# Designing a minibinder against a DUF6146 family protein

The starting design is an 84-residue minibinder that lays its first strand alongside a strand of the target, a DUF6146 family protein from Flavobacteriaceae.

Target sequence: MKKWHWYLYMIFFGMMGCVAQTKTGADKSATKIENGKVTLSNPDLEYEVIIMDNGFERWFNTNRMPKGHYSIDYLENKNRRWVQQWNAKALQPNSGIDYTIDYNNQTHYGYEVNYMLYHYLLYYQRMNNLKLD

Starting binder: MLLLFLRPKKGGIQAYIKSDETKKSFLFHIRKDGDSLSARVSVKEKGKGRWVDIEELKSLEEIKEFLEEHGLDEYFEIIREALQ

The predicted pose of the binder on its target:
Amino acid sequence: MKKWHWYLYMIFFGMMGCVAQTKTGADKSATKIENGKVTLSNPDLEYEVIIMDNGFERWFNTNRMPKGHYSIDYLENKNRRWVQQWNAKALQPNSGIDYTIDYNNQTHYGYEVNYMLYHYLLYYQRMNNLKLD
Amino acid sequence: MLLLFLRPKKGGIQAYIKSDETKKSFLFHIRKDGDSLSARVSVKEKGKGRWVDIEELKSLEEIKEFLEEHGLDEYFEIIREALQ
């Protein structure tokens, strides 16, 4: 318990200045969507989130931004801010948010994790009339 | 809805389940250490703001029985697979 954290992270080498994540290989983050189940993962960090929400899968297929539309830095910065507000609201009674999200601001979880988390948080805000700004 | 968070060490998970039928929320902190398993379960009632710890479960069978008792048996297989 005391030694482990579920974290958001992105680590890769970018010749264009995406230096927060450094690896000799490719970004290994991944997402998978099947049968109402959305999985986002980074195996290098043993990080995995599974979302079973039929509304999200349907909304995502219609509303998603194309991959690559936002930079990894944009997605990371947005997720850091939104998760901070999410976790603060999770501690308040009747906030509309019941659980915390394990995202460490100093960890780089990869493009696929941040892309999918961004869309889940956007979906949640829209469906519940909540703001995480 | 089910959200699972896998821990980077020791293979534990956190699972959040909201019952569509009762609107209760369930939060499981499941830890597996070798062949040992323990799960702490907290419940939040519809419209209430605070979690109440209600049980500690010691096996997959106890988790299965707890889920069945609350009409959440559809989530058992995903939790079982995540612990393997």
């Amino acid at each position: 318990m005391k030694k482990w954290h579920w974290y958001l992270y992105m680590i890769f080498f970018g010749m264009m200045g995406c230096v927060a994540q450094t690896k000799t290989g490719a970004d290994k983050s991944a997402t998978k969507i099947e049968n109402g189940k959305v999985t986002l993962s980074n195996p290098d960090l043993e990080y995995e989130v599974i979302i079973m929400d039929n509304g999200f899968e349907r909304w995502f297929n219609t509303n998603r931004m194309p991959k690559g539309h936002y930079s990894i830095d944009y997605l990371e910065n947005k997720n850091r801010r939104w998760v901070q507000q999410w976790n603060a609201k999770a501690l308040q009674p009747n906030s509309g948010i019941d659980y915390t999200i394990d995202y460490n601001n100093q960890t780089h979880y990869g493009y696929e994790v941040n892309y999918m988390l961004y869309h889940y948080l956007l979906y949640y805000q829209r469906m519940n009339n909540l703001k995480l700004d | 809805m089910l959200l699972l968070f896998l821990r980077p060490k020791k293979g534990g998970i956190q699972a959040y389940i909201k019952s569509d039928e009762t609107k209760k929320s369930f939060l499981f902190h499941i830890r597996k250490d070798g062949d040992s398993l323990s799960a702490r379960v907290s419940v939040k009632e519809k419209g209430k703001g605070r979690w109440v710890d209600i049980e500690e479960l010691k096996s997959l069978e106890e988790i299965k029985e707890f889920l069945e008792e609350h009409g959440l048996d559809e989530y058992f297989e995903i939790i079982r697979e995540a612990l393997q």

All structures here are computed, and every statement about binding is a prediction from a modeled interface, not a measurement.

The backbones of binder Leu2, Leu4 and Leu6 hydrogen-bond to target Met52, Ile50 and Glu48, respectively. Between them, binder Leu3 rests against target Ile51, Tyr99 and Tyr120, and binder Phe5 against target Val49 and Ile101. The binder's Tyr16, Ser25, Lys44 and Trp51 gather around target Asp98, while its second helix covers target Met52.

Each variant is built on and compared with the template, the best design so far. Residues belong to the binder unless identified as the target's.

## 1. L3K+L4Y+K44W

Following L3K+L4Y+K44W, the binder is predicted to bind much more weakly. No reliable pose emerges, so the new contacts are unknown. Lys3 puts a charge where leucine met nonpolar and aromatic side chains, Tyr4 adds bulk, and Trp44 cannot keep the salt bridge to target Asp98. Any of these could contribute.

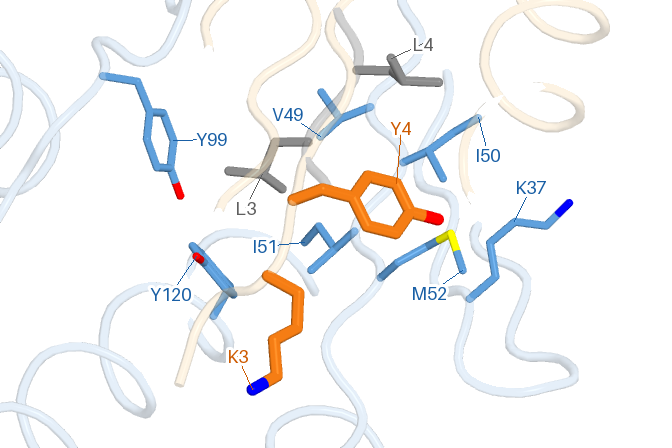
L4Y and L3K laid onto the earlier pose near target Ile50, Ile51, Tyr99 and Tyr120, with old side chains gray, new ones orange and target residues blue. In every panel, a dashed line is a polar contact in that particular model; the text follows the consensus of the predictions, so the two can differ.

## 2. R7K+Q14T+S25N

R7K+Q14T+S25N is worth a look because it impairs predicted binding. Lys7, like arginine, only grazes target Glu46, and Asn25 preserves the hydrogen bond to target Asp98. Thr14 gives up a faint contact with target Thr100, and the pose shifts. These small contact changes do not clearly explain the loss.

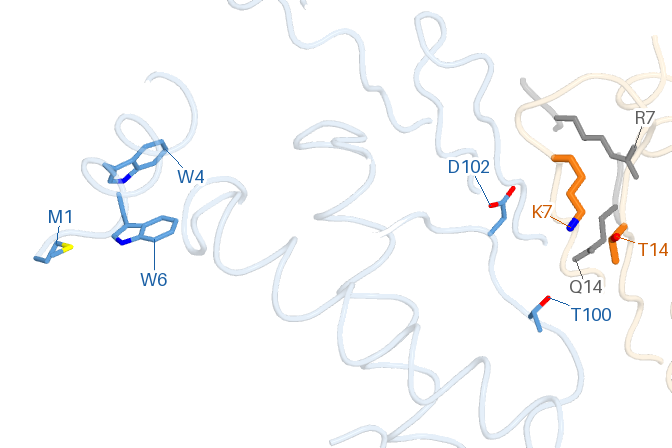
R7K and Q14T, with target Trp4, Trp6, Thr100 and Asp102.

## 3. L6A+R7N+G47D

When it comes to L6A+R7N+G47D, predicted binding gets much better. Ala6 keeps the backbone bond to target Glu48 while shedding leucine's packing against that acidic residue. Asn7 brushes a wider patch, including target Tyr47 and Asp102, and Asp47 stays peripheral. The binder repositions, bringing Leu2 and Ile78 onto target Ile50, although Trp51 loses its hydrogen bond. Shorter side chains may let the strands settle together, but no substitution is isolated. This variant becomes the template.

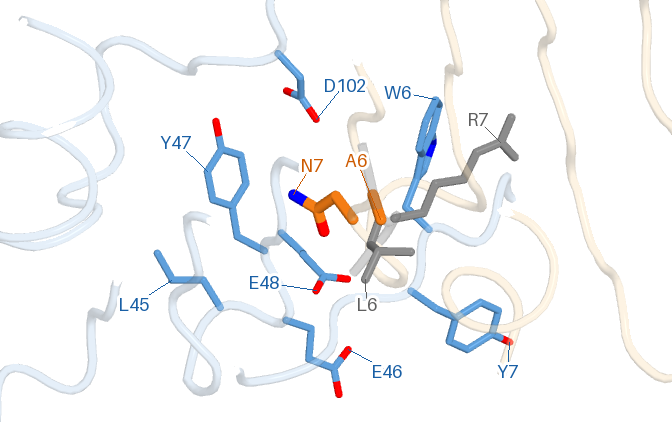
L6A and R7N, with target Glu46, Tyr47, Glu48 and Asp102.

## 4. L3V

The effect of L3V on predicted binding is positive. Valine retains leucine's contacts with target Ile51 and Tyr99 but no longer packs against target Tyr120. The pose adjusts, and Lys10 gains a salt bridge to target Asp102. A compact, β-branched residue suits a strand and may fit this site better. Val3 is carried forward.

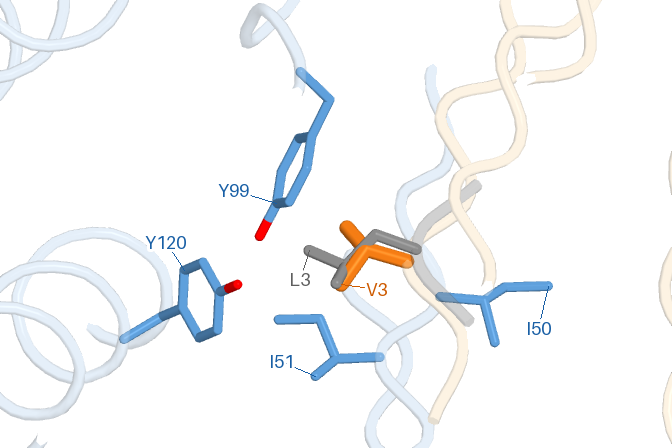
L3V, with target Ile50, Ile51, Tyr99 and Tyr120.

## 5. K9H+K10Y+S25H

The predicted outcome of K9H+K10Y+S25H for target engagement is essentially no change. Replacing the lysines removes packing against target Glu46 and the salt bridge to target Asp102. New hydrogen bonds, from His25 to target Asp98 and from the Gly49 backbone to target Asn94, may compensate. The template stands.

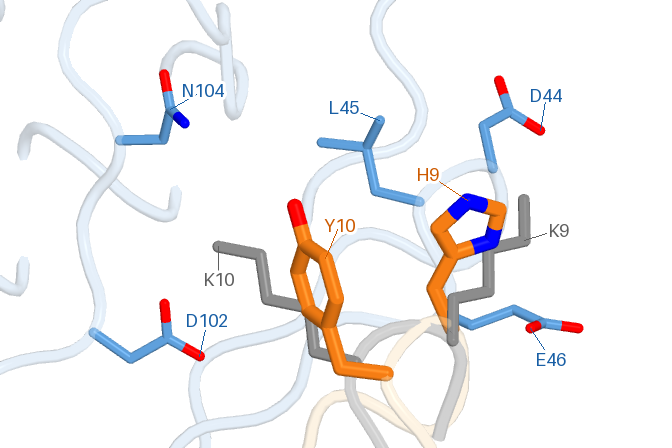
K9H and K10Y, with target Asp44, Glu46 and Asp102.

## 6. L2F+Y16V+K44I

Following L2F+Y16V+K44I, modeled binding is much weaker. Phe2 keeps its backbone bond and covers target Ile50 and Met52. Val16 still touches target Tyr99 but loses tyrosine's hydrogen bond and packing with target Asp98, and Ile44 trades a salt bridge to that aspartate for simple contact. Removing polar partners from this carboxylate is a plausible cost.

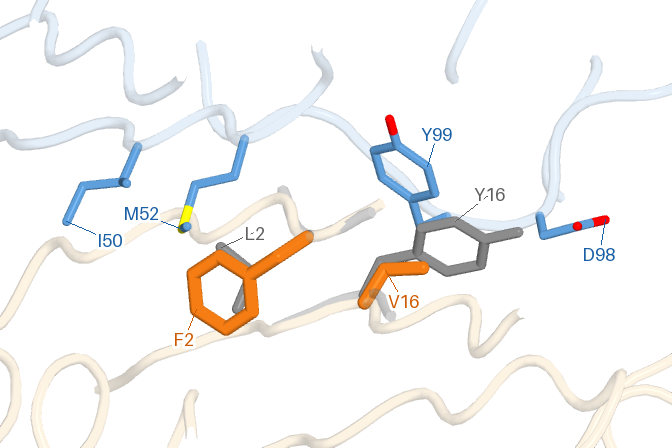
L2F and Y16V, with target Ile50, Met52, Asp98 and Tyr99.

## 7. L4F+F5M+K10L

L4F+F5M+K10L is of interest because it hardly moves predicted binding. Phe4 reproduces leucine's contacts with target Ile50, and flexible Met5 still reaches target Val49, Tyr99 and Ile101. The Lys10 salt bridge and Leu2's packing on target Ile50 disappear, perhaps offset by closer contacts from Asn7 and a hydrogen bond from Ser25. The template is retained.

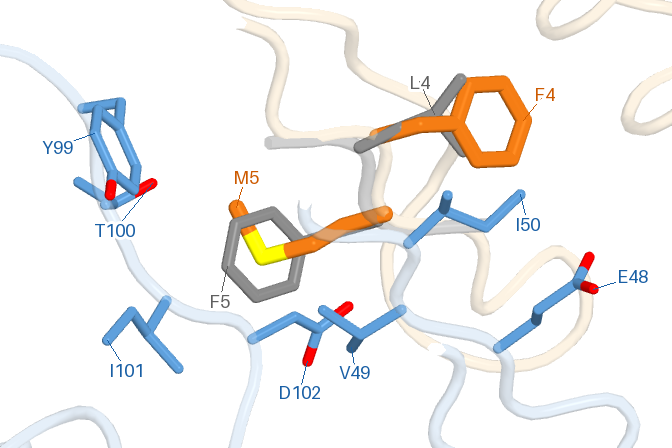
F5M and L4F, with target Val49, Ile50, Tyr99 and Ile101.

## 8. F5L+P8I+Y16L

With F5L+P8I+Y16L, predicted binding gets much worse. Leu5 keeps most of phenylalanine's neighbors, but Ile8 abandons target Glu46, and Leu16 cannot hydrogen-bond to target Asp98. Leu2 and Val3 also lose packing on target Ile50 and Ile51. A new salt bridge from Lys18 to target Asp98 apparently cannot make up for this general loosening.

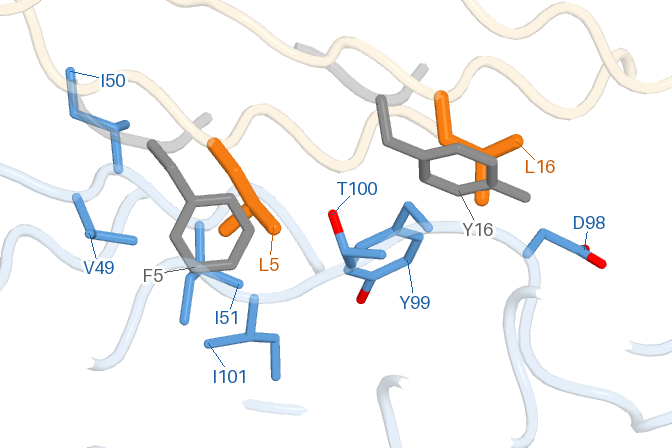
F5L and Y16L, with target Val49, Asp98, Tyr99 and Ile101.

## 9. P8K+K48G+I78T

The effect of P8K+K48G+I78T on modeled binding is positive. Lys8 forms a backbone hydrogen bond with target Glu46, and neighboring Lys9 gains one to the backbone of target Asp44, along with packing on target Leu45. Gly48 remains marginal, and Thr78 keeps isoleucine's contacts with target Ile50 and Met52. Proline lacks an amide hydrogen, so its removal plausibly extends the strand pairing, though the credit may be shared. All three substitutions enter the template.

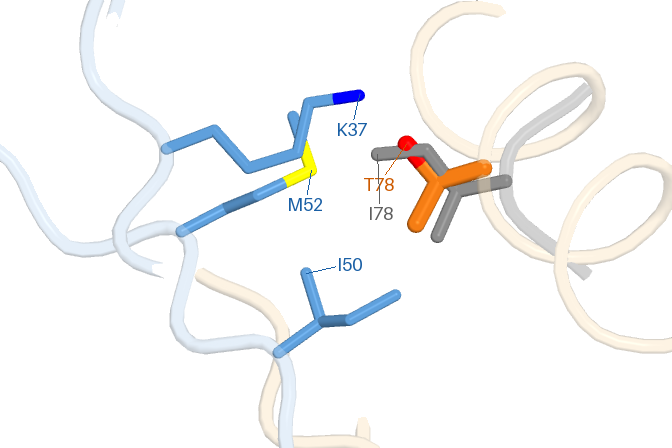
I78T, with target Lys37, Ile50 and Met52.

## 10. K8L

The outcome of K8L is no appreciable change in predicted engagement. Leucine loses the packing against target Glu46 but keeps the backbone bond, and Asn7 gains a hydrogen bond to target Asp102. The backbone at position 8 seems to matter more than its charge. Lys8 stays.

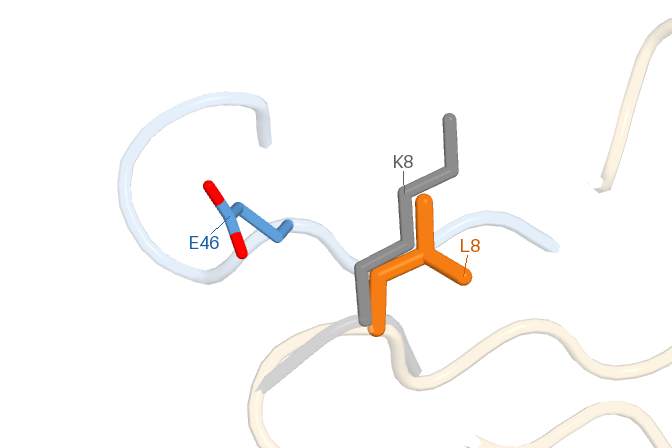
K8L, with target Glu46.

## 11. L2K

Following L2K, the binder is expected to bind more weakly. Leucine lay against target Ile50 and Met52, whereas lysine scarcely reaches the methionine and loses its backbone bond. The strand slips out of register: Leu4 now pairs with target Met52 instead of Ile50, and Val3 leaves target Ile51 and Tyr99. A hydrophobic residue at position 2 probably holds the alignment.

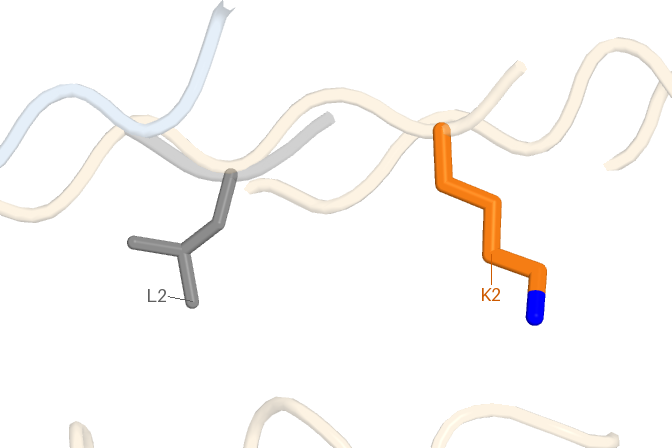
L2K, with the old binder laid onto the new pose and no target residue close enough to draw.

## 12. G48N

G48N merits a look because it leaves predicted binding about where it was. Asparagine packs against target Asn94, which glycine only brushed. Added contact at this peripheral loop appears to be worth little, and Gly48 stays.

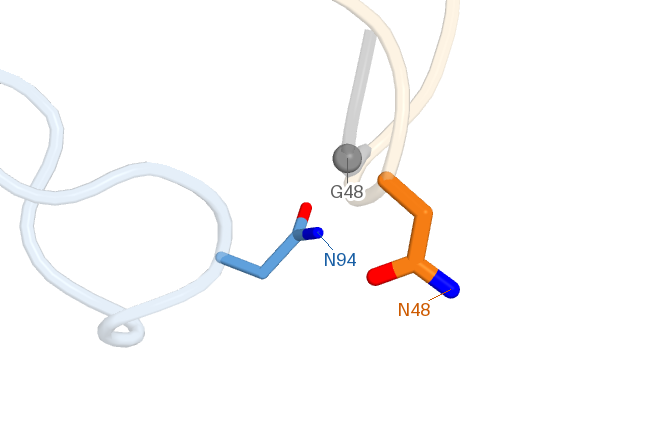
G48N, with target Asn94.

## 13. V3E+Q14R+Y16F

When it comes to V3E+Q14R+Y16F, modeled binding gets much worse. Glu3 hydrogen-bonds to target Tyr99 and Tyr120 but brings a negative charge close to target Asp53. Arg14 preserves glutamine's bonds to target Thr100. Phe16 packs as tyrosine did, without the hydroxyl that bonds to target Asp98, and Leu2 and Lys9 lose contacts too. Charge repulsion and the missing hydroxyl are both likely suspects.

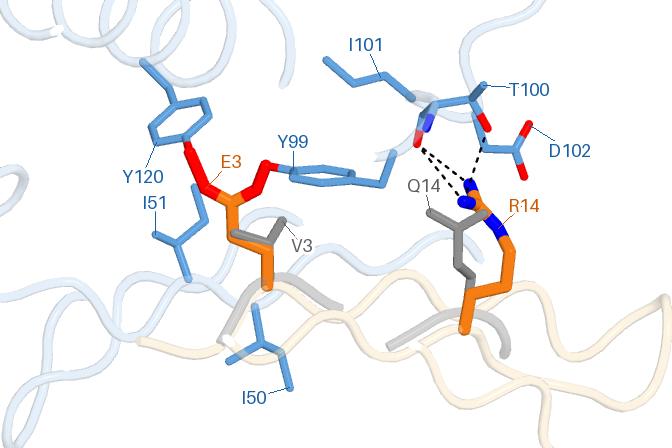
V3E and Q14R, with target Ile51, Tyr99, Thr100 and Tyr120.

## 14. N7H+G12L+Q14R

The effect of N7H+G12L+Q14R on predicted binding is neutral. His7 packs on target Tyr47 and hydrogen-bonds to target Asp102, while Arg14 adds a salt bridge to the same aspartate. Leu12, like glycine, makes no lasting contact. The extra polar bonds may merely repay the cost of displacing water. The template is unchanged.

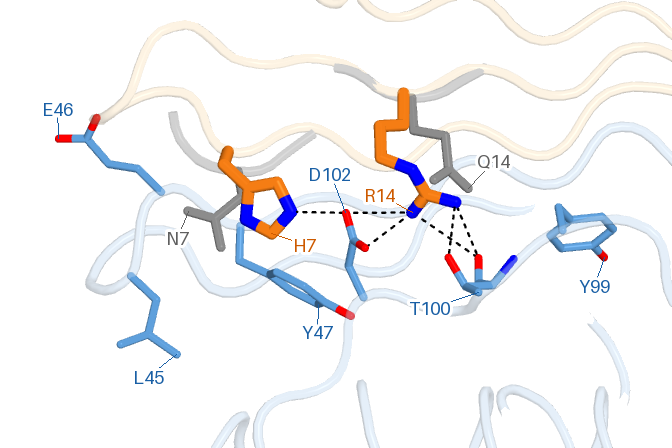
Q14R and N7H, with target Tyr47, Thr100 and Asp102.

## 15. F5Y+Y75F+A82Y

The predicted outcome of F5Y+Y75F+A82Y is a large loss of engagement. Tyr5 loses phenylalanine's packing on target Tyr99 and Ile101, suggesting that a hydroxyl fits poorly there. Phe75 still covers target Met52. Tyr82 gains a hydrogen bond to target Glu48, but its bulk could also disturb the fit, as Leu2 leaves target Ile50 and Gln14 loses a bond to target Thr100.

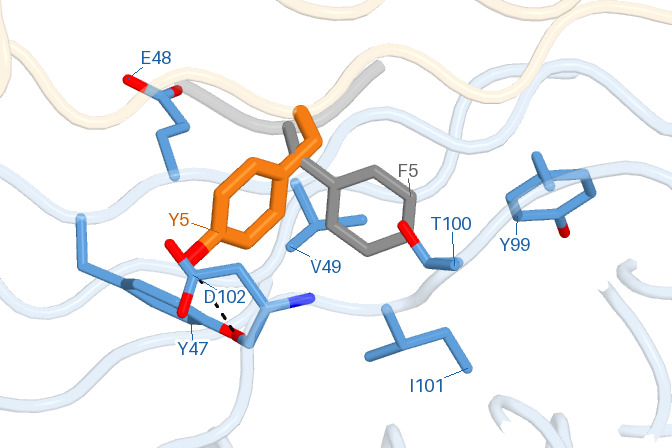
F5Y, with target Val49, Tyr99, Ile101 and Asp102.

## 16. M1Y+G48E+Y75L

Following M1Y+G48E+Y75L, predicted binding is weaker. Tyr1 packs against target Asp53, which methionine only grazed, Glu48 barely reaches target Asn94, and Leu75 maintains contact with target Met52. Leu2 loses its packing on target Ile50, but that also happens without a net cost in variant 7, so the cause remains unclear.

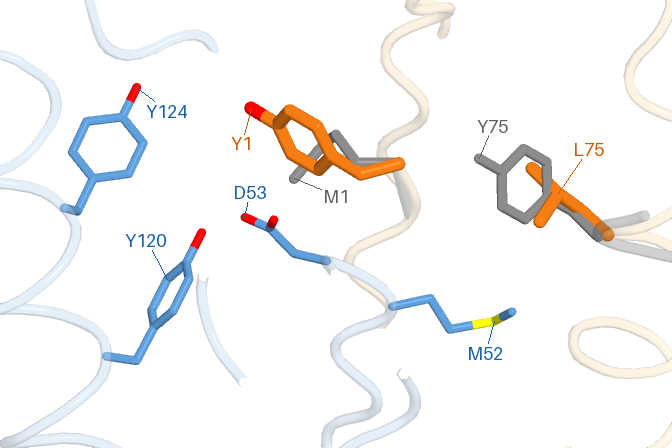
M1Y and Y75L, with target Met52, Asp53, Tyr120 and Tyr124.

## 17. N7A

N7A deserves attention because it greatly impairs predicted binding. Asparagine lightly touches target Leu45, Glu46, Tyr47 and Asp102, and alanine retains only a trace of contact with the glutamate. The pose shifts, Lys8 loses its backbone bond, and Leu2 and Val3 lose packing on target Ile50 and Ile51. Despite its faint contacts, Asn7 seems to help position the whole strand.

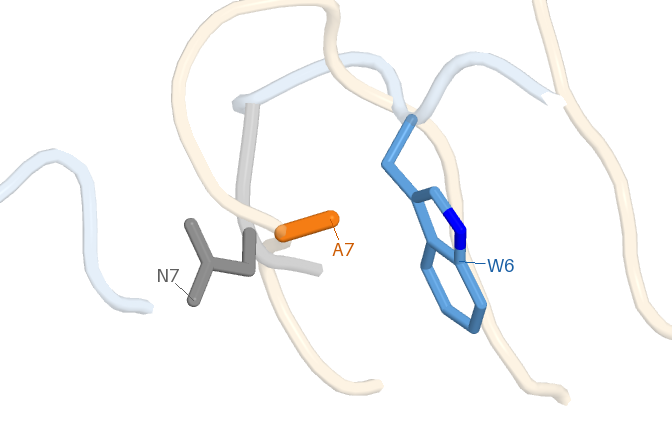
N7A, with the old binder laid onto the new pose, and target Trp6.

## 18. K44L

With K44L, predicted binding stays about where it was. Leucine gives up the salt bridge to target Asp98 and hardly touches it. The bridge therefore looks dispensable in this template, which points toward the other substitutions as causes of the losses in variants 1 and 6. Lys44 stays.

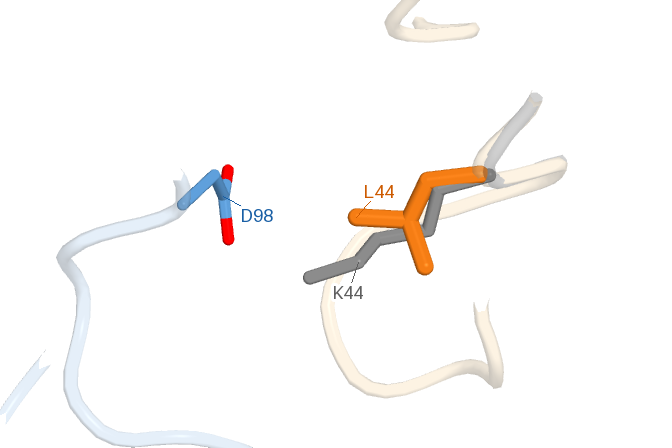
K44L, with the old binder laid onto the new pose, and target Asp98.

## The final design

Variant 9 is the best design overall, carrying L3V, L6A, R7N, P8K, G47D, K48G and I78T. Its interface is modeled with confidence, and it is predicted to bind much better than the starting design.

Final binder: MLVLFANKKKGGIQAYIKSDETKKSFLFHIRKDGDSLSARVSVKEKDGGRWVDIEELKSLEEIKEFLEEHGLDEYFETIREALQ

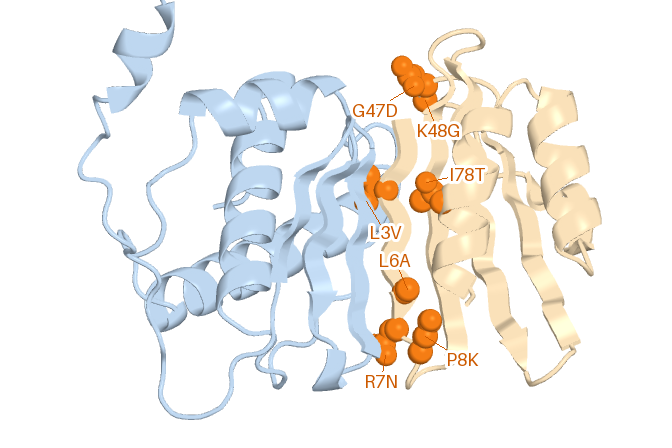
The final complex, with the target pale blue, the binder pale orange and side chains that differ from the start shown as orange spheres.

## What this target wants from a binder

The predictions favor a binder strand paired in register with target Glu46, Glu48, Ile50 and Met52, through binder positions 8, 6, 4 and 2. Position 2 prefers a hydrophobic side chain, and position 3 does better with valine than leucine. Positions 4 and 5 suit sizable nonpolar residues, leucine and phenylalanine or, in combination, phenylalanine and methionine. Alanine suffices at position 6. Position 7 appears to need a polar side chain such as asparagine or histidine, and position 8 a backbone free to hydrogen-bond, which lysine and leucine both provide.

Beside the strand, the models favor Tyr16, which packs on target Tyr99 and hydrogen-bonds to target Asp98. Every variant replacing it fares much worse, although each carries other substitutions too. Tyr75 and Thr78 complete the cover over the target's Ile50 and Met52 patch.

The predictions argue most directly against lysine at position 2 and alanine at position 7 and, from combined substitutions only, against a charge at position 3 or tyrosine at position 5. Peripheral salt bridges and extra loop contacts make little predicted difference compared with keeping the central strand aligned and well packed.